User: The target is a DNA-binding helix-turn-helix protein from Phascolarctobacterium.

Target sequence: MYNILSEKELYIMELKTFINSYRTEHNLTMEQFAKSASLSKGYISMLEKGYNPQTGKKIIPSISALNNIAIATGTDLDHLLKIIDDIEVSLDSPAQDLIISNPQEAQLIIGYRNLTTANQKELLAYLDMKLNMQTK

Starting minibinder: MRRLSPRERRRLRVVVAYYAFKRGISGESRERVAETLERIYRRFRRRGIDIERLSISELIELVREAFRD

Predicted starting complex, target first:
Amino acid sequence: MYNILSEKELYIMELKTFINSYRTEHNLTMEQFAKSASLSKGYISMLEKGYNPQTGKKIIPSISALNNIAIATGTDLDHLLKIIDDIEVSLDSPAQDLIISNPQEAQLIIGYRNLTTANQKELLAYLDMKLNMQTK
Amino acid sequence: MRRLSPRERRRLRVVVAYYAFKRGISGESRERVAETLERIYRRFRRRGIDIERLSISELIELVREAFRD
């Protein structure tokens, strides 16, 4: 298991190295890791290469994809960002990065869309409160 | 006031994405968060904080403290 919290001297590394090292250490295929992170195998492959082979351009993950990867590797987003500190992130690619396969997540989205604007605001405020409690 | 360097812009983008994600904010709301973070970054610059030298975690923590007003 990769030791991410042992000391102040936590290492800065590239995202592709972090993913590959985790998979190798746990004997996971790209497909197995992608499934655990709720991301596509092709996306994981591109992240490990560092570029999209169809376009030749650097692959820039979204923050939601990074969060999924952090959870899949047994950590959280805050700790992952310590490790891969010099990363670029995309602000505008939620659909490609986020796979909603959990029925409860789908129910949440459907429910949100059916709420009044006032109730949507209240739901988001409650969610924000819970998220803040988790990071304290 | 000088424009942000490419590295400063990249790091601000990560911080904005982080806070927008933690708050579940859509694209328009992300612009509002970005405006707030830009004001905070300007305060950091006036204090002599070197945005390019701090880790993303350190920047996130500094911004979190500023939101506690």

Expert: All structures and outcomes here come from computer predictions, not laboratory measurements.

User: Is the candidate R10N/F21N/S57W expected to bind more poorly than the starting design?

Expert: Yes, far poorer binding is expected. Originally, R10 forms a salt bridge with target D86, F21 covers target I63, S64, N67 and L77, and S57 rests against target K82. The candidate has no reliable placement. Putting polar asparagine on a largely hydrophobic patch may hurt, but three swaps change together. The start remains the working design.

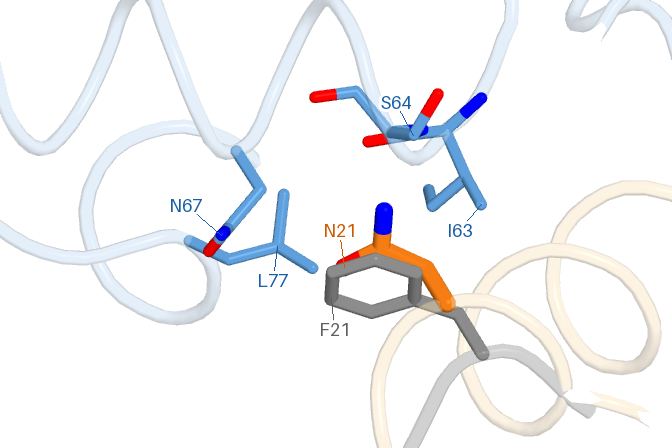
F21N overlaid on the earlier pose near target I63, S64, N67 and L77, with the old side chain gray, the new one orange and target residues blue. Only one of the repeated predictions is pictured each time, with dashes for its possible hydrogen bonds; a bond that most other predictions lack is treated as absent in the text.

User: After R13F/A17W/F21M, is the binder predicted to attach better?

Expert: No, far less well. In the working design, R13 lies against target L91, while A17 and F21 share target I63. The model cannot settle on a new complex. Tryptophan may crowd the space alanine occupies, though it is not tested alone.

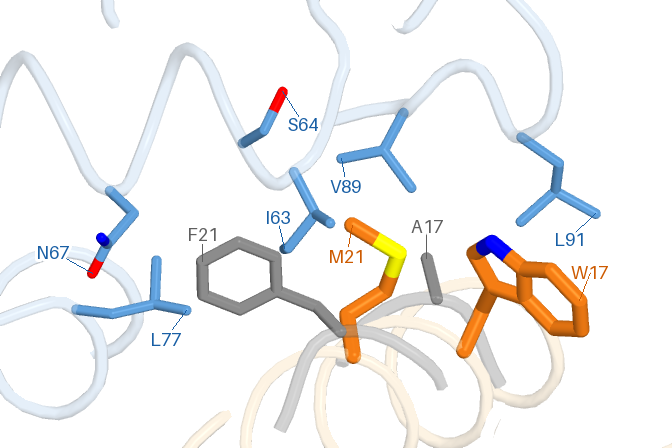
F21M and A17W overlaid on the earlier pose near target I63, L77 and L91.

User: Suppose G24N were present. Would the model make this a poorer binder?

Expert: No, about as good as before. Binder G24, in a loop, has no consistent contact, and asparagine adds a hydrogen bond to target D128. That bond may merely replace one with water. The swap is not kept.

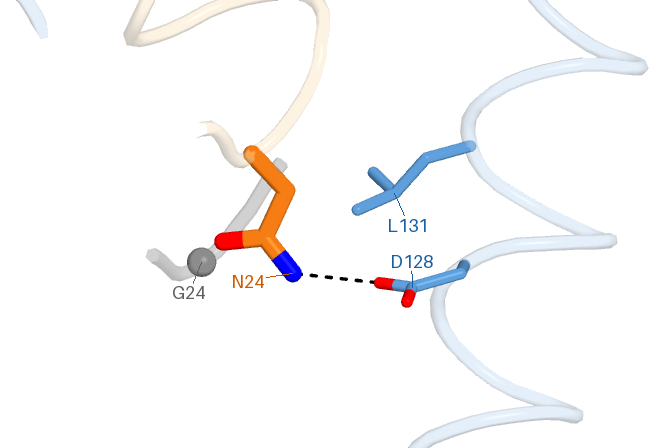
G24N near target D128 and L131.

User: Is R11A/A17Y/K22H predicted to be deleterious to binding?

Expert: Yes, severely. Beforehand, R11 pairs with target D85, A17 touches target I63, and K22 grazes target D78 and T135. No dependable arrangement emerges afterward. The lost charge pair or another large ring at binder position 17 could be responsible.

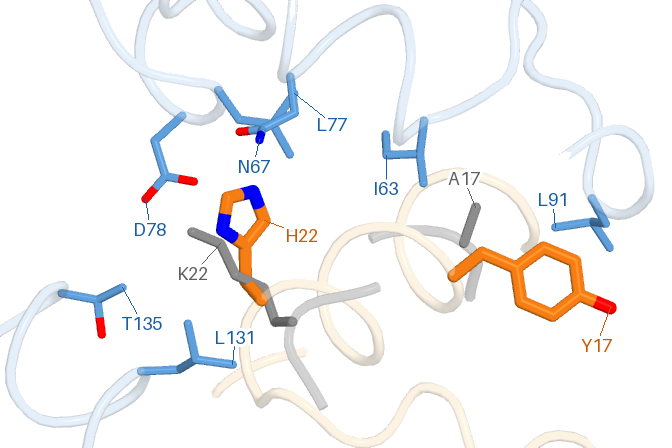
A17Y and K22H overlaid on the earlier pose near target I63, D78 and T135.

User: Should R11Q/A17I/S57Q bind less or more avidly than the working design?

Expert: Much less avidly, by prediction. These positions normally meet target D85, I63 and K82 respectively, but the candidate's placement is uncertain. Glutamine cannot reproduce R11's salt bridge, and isoleucine branches close to the backbone, where room may be short.

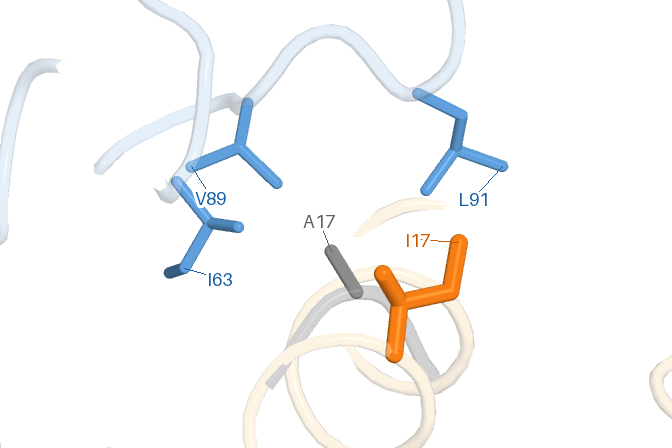
A17I overlaid on the earlier pose near target I63, V89 and L91.

User: Claim: R13Q/Y18R and the working design bind about equally in the model. True or false?

Expert: False; it is predicted to bind better, and becomes the working design. Q13 keeps the contact with target L91 and adds a hydrogen bond to the backbone of target V89. R18 turns tyrosine's hydrogen bond with target D78 into a salt bridge, keeping target L81 but losing L77. The binder also shifts, bringing V14 to target L81 and R23 to target D128 and N132, so the credit cannot be divided.

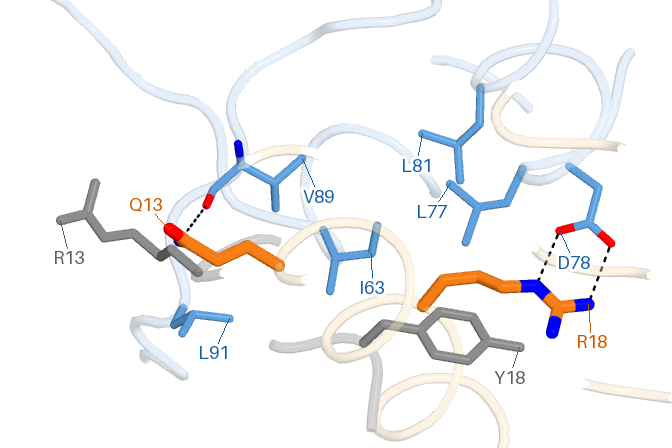
Y18R and R13Q near target D78, L81, V89 and L91.

User: Might Q13I/A17W be expected to bind more poorly?

Expert: Yes, much poorer binding is expected, with no trustworthy complex to inspect. Isoleucine's side chain cannot make Q13's hydrogen bond to target V89, and tryptophan again puts great bulk where A17 meets target I63. Either could matter.

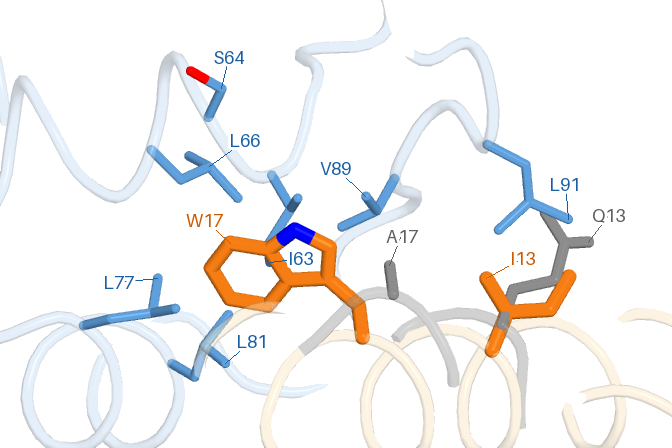
A17W and Q13I overlaid on the earlier pose near target I63, V89 and L91.

User: Does the modelled binder attach better after V63A?

Expert: Yes, it is predicted to attach better, and the swap is carried forward. Neither valine nor alanine at this site in the binder's third helix makes lasting contact with the target, so contacts do not explain the gain. Alanine's preference for helices might help indirectly.

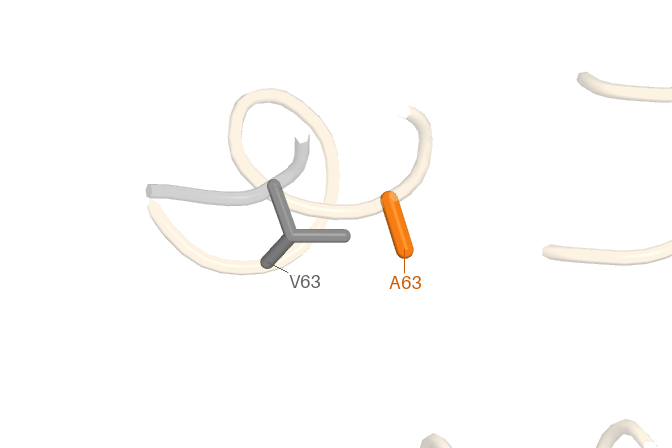
V63A, with no target residue close enough to draw.

User: With R23K/V33W/I56Y, would this become a poorer binder in the model?

Expert: Yes, a poorer one is predicted. K23 loses arginine's faint contacts around target D128, while W33 stays on target L91. Y56 exchanges a backbone hydrogen bond with target D85 for one to the backbone of target I87, and lies along target D85 to I87. The binder shifts and K22 leaves target T135, so the new contacts may come at the expense of overall fit.

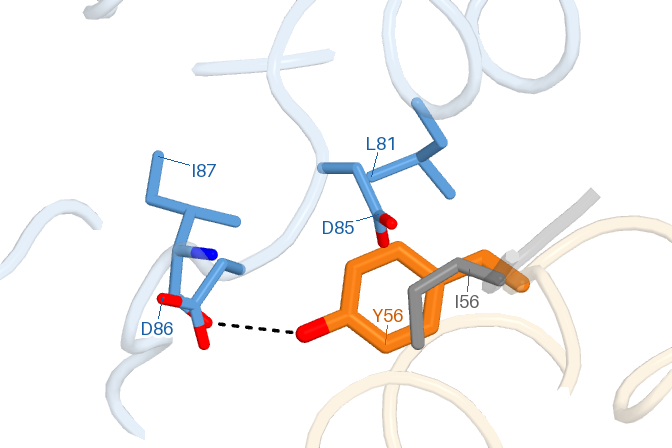
I56Y near target L81, D85, D86 and I87.

User: Is G27D deleterious to predicted binding?

Expert: No, it comes out neutral and is not adopted. Binder G27, in a loop, only brushes target L91, and aspartate makes no stable contact. R11 loses its salt bridge to target D85, V14 leaves target L81 and K22 leaves target T135, suggesting these contacts are dispensable here.

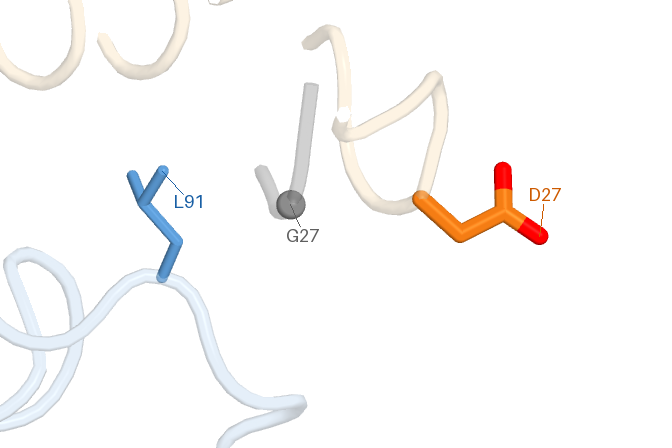
G27D near target L91.

User: Would F21T/V33A be expected to bind less or more avidly?

Expert: Far less avidly, and the model finds no convincing placement. F21 spans target I63, S64, N67 and L77, and V33 sits against target L91. Shrinking both probably removes too much nonpolar surface.

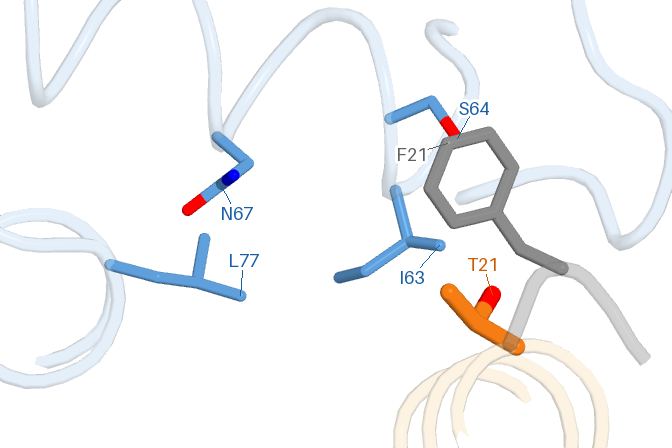
F21T near target I63, S64, N67 and L77.

User: Claim: A17M/R18Y/F21L and the working design have about equal predicted binding. True or false?

Expert: False; it is predicted to bind better, and all three swaps enter the working design. Where alanine touches only target I63, M17 also reaches V89 and L91. Y18 gives up the salt bridge but hydrogen-bonds to target D78 and lies against L77 and L81. L21 keeps target I63, S64 and N67 while releasing L77.

Elsewhere, R30 gains contact with target L91, R11 loses target D85, and V14 loses target L81 and I87. Flexible methionine plausibly fills space that stiffer side chains cannot, though no swap is isolated.

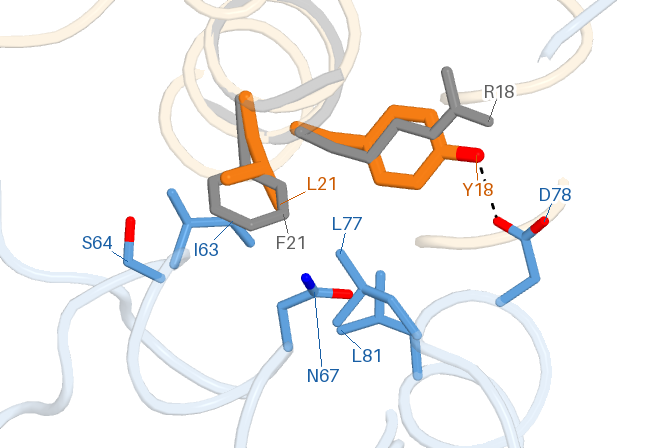
F21L and R18Y near target I63, N67, L77, D78 and L81.

User: Might G24I be expected to bind more poorly?

Expert: Yes, far poorer binding is expected. Binder G24 just grazes target L131, and with isoleucine the complex is no longer predicted with confidence. Since asparagine is tolerated in the starting design, this loop may need backbone angles that suit glycine and asparagine but strain isoleucine.

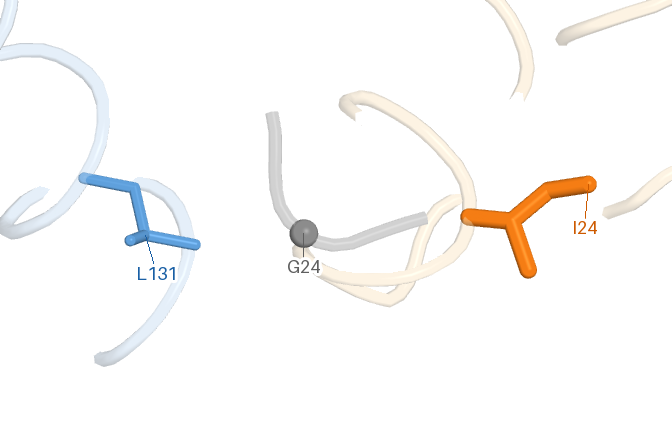
G24I overlaid on the earlier pose near target L131.

User: After Q13Y/V33D, should the binder attach better?

Expert: No, it is predicted to attach far less well. Y13 still touches target L91 but loses the hydrogen bond to target V89. D33 abandons valine's contact with target L91, and binder M17 and R30 lose theirs too. A charge beside this leucine probably disrupts the hydrophobic cluster, although the tyrosine may contribute.

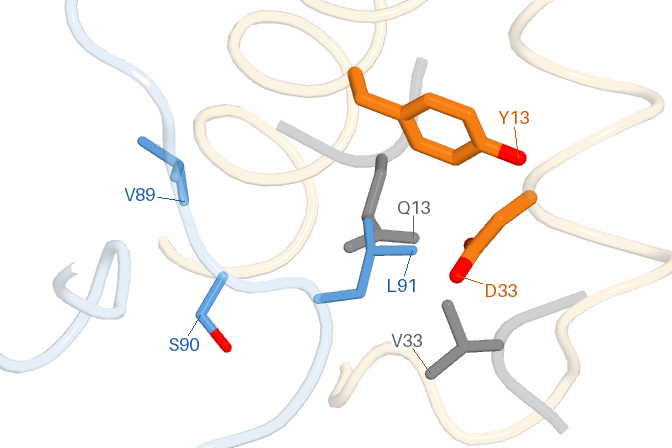
Q13Y and V33D near target V89, S90 and L91.

User: Suppose L21F/R30M/V33A were present. Would a poorer binder be predicted?

Expert: Yes, a poorer one. F21 regains target L77, but M30, while staying on target L91, loses arginine's salt bridge with target D92. A33 hardly reaches target L91. These losses appear to outweigh the gains, which include R11 with target D85 and V14 with target I87.

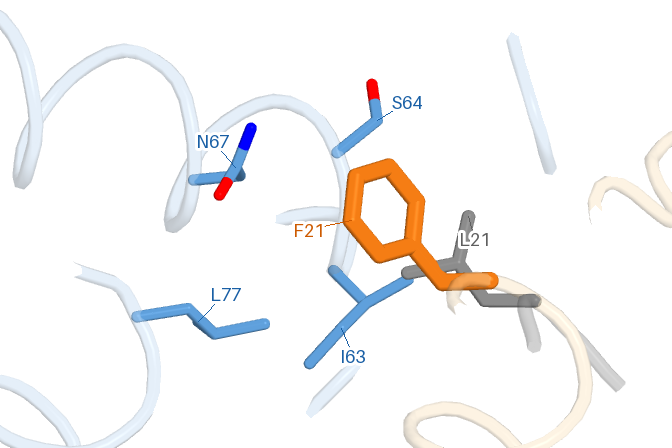
L21F near target I63, S64, N67 and L77.

User: Is I60Y computed to be deleterious to binding?

Expert: Yes, strongly. Binder I60 only skims target L81, and tyrosine finds no regular partner. R11 switches from target D86 to D85, I56 gains target L81, and V33 loses target L91. These changes hardly explain so large a drop; the ring may disturb how the binder's own helices fit together.

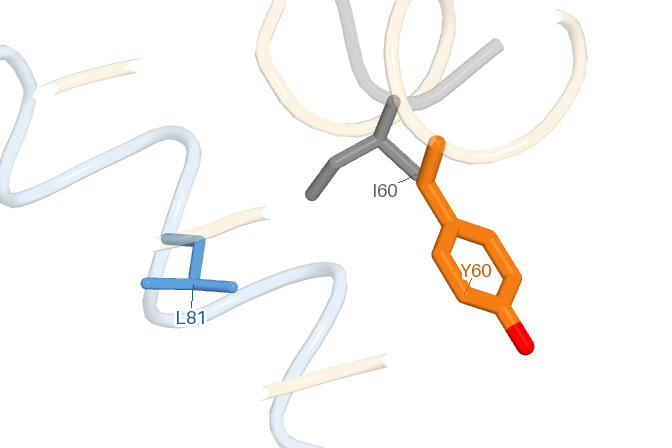
I60Y near target L81.

User: Does R30W bind less or more avidly in the prediction?

Expert: Less avidly, the model says. Tryptophan touches target S90 and L91 but cannot make arginine's salt bridge with target D92. Q13 also loses its hydrogen bond to target V89, while V14 gains target I87. As with the candidate carrying M30, nonpolar contact seems a poor substitute for the charge pair.

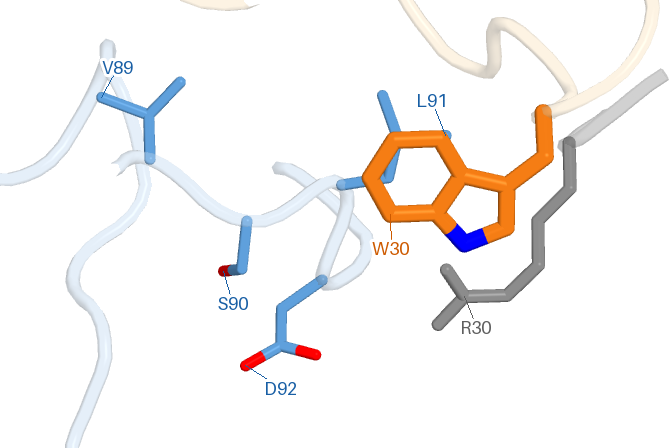
R30W near target S90, L91 and D92.

User: Claim: L21K/R23D leaves predicted binding about equal. True or false?

Expert: False; it is predicted to bind worse. K21 keeps target I63 and N67 but loses S64, and D23 drops arginine's light contacts with target D128, L131 and N132. V14 gains target E88. Lysine's charge may suit the hydrophobic patch poorly, and aspartate may be repelled by target D128.

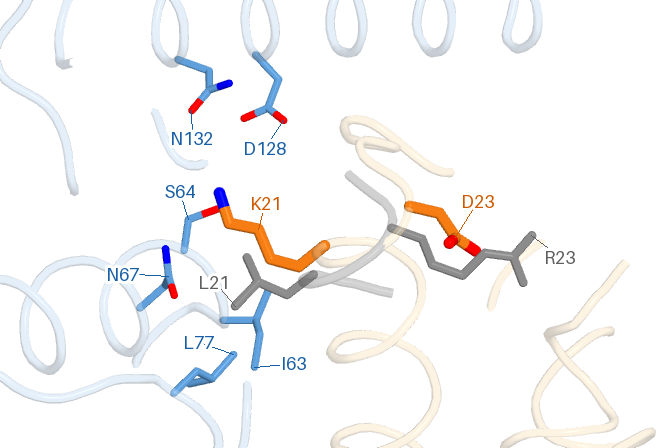
L21K and R23D near target I63, N67, D128 and N132.

User: Might M17L be expected to bind more poorly?

Expert: No; predicted binding is similar, and methionine stays. Leucine holds target I63 and L91 but not V89, and binder S57 leaves target K82. Either medium-sized nonpolar side chain seems adequate.

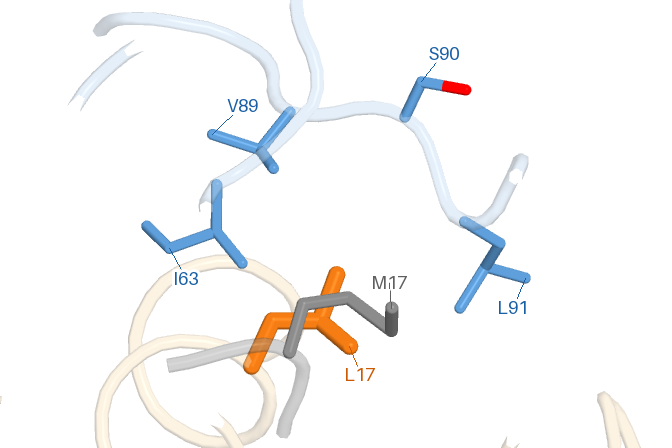
M17L near target I63, V89 and L91.

User: Which design is best overall?

Expert: The one carrying R13Q/A17M/F21L/V63A, with a confidently modelled interface and far better predicted binding than the start.

Final sequence: MRRLSPRERRRLQVVVMYYALKRGISGESRERVAETLERIYRRFRRRGIDIERLSISELIELAREAFRD

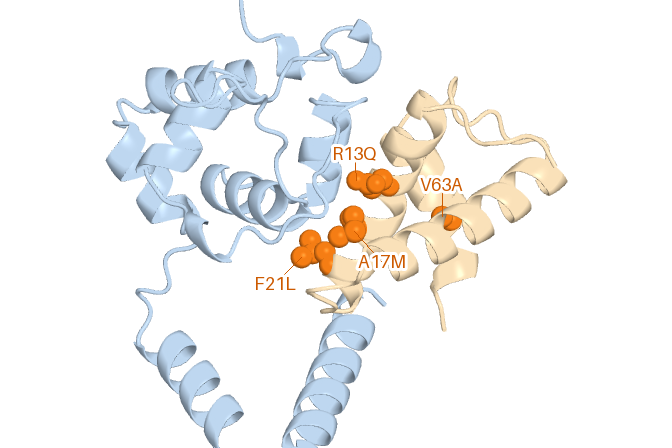
The final complex, with the target pale blue, the binder pale orange and side chains that differ from the start as orange spheres.

User: What does this target want from a binder?

Expert: The predictions favor a hydrophobic core bordered by polar contacts, though many swaps are seen only in combination. On the binder's first helix, that means methionine or leucine at 17 against target I63 and L91, leucine or phenylalanine at 21 over target I63, S64 and N67, and V14 against target V89. Binder V33 helps enclose target L91.

Around that core, they favor Q13 bonding to the backbone of target V89, tyrosine or arginine at 18 meeting target D78 and L81, and R30 pairing with target D92. Binder R7, R10 and R11 complement target D86 and E88, and the backbone of binder I56 bonds to target D85. Away from the interface, alanine is preferred to valine at binder position 63.

On the binder, the predictions argue against tryptophan at 30, isoleucine at 24 and tyrosine at 60. Less certainly, they advise avoiding aromatic rings or isoleucine at 17, polar or charged side chains at 21, and alanine or aspartate at 33.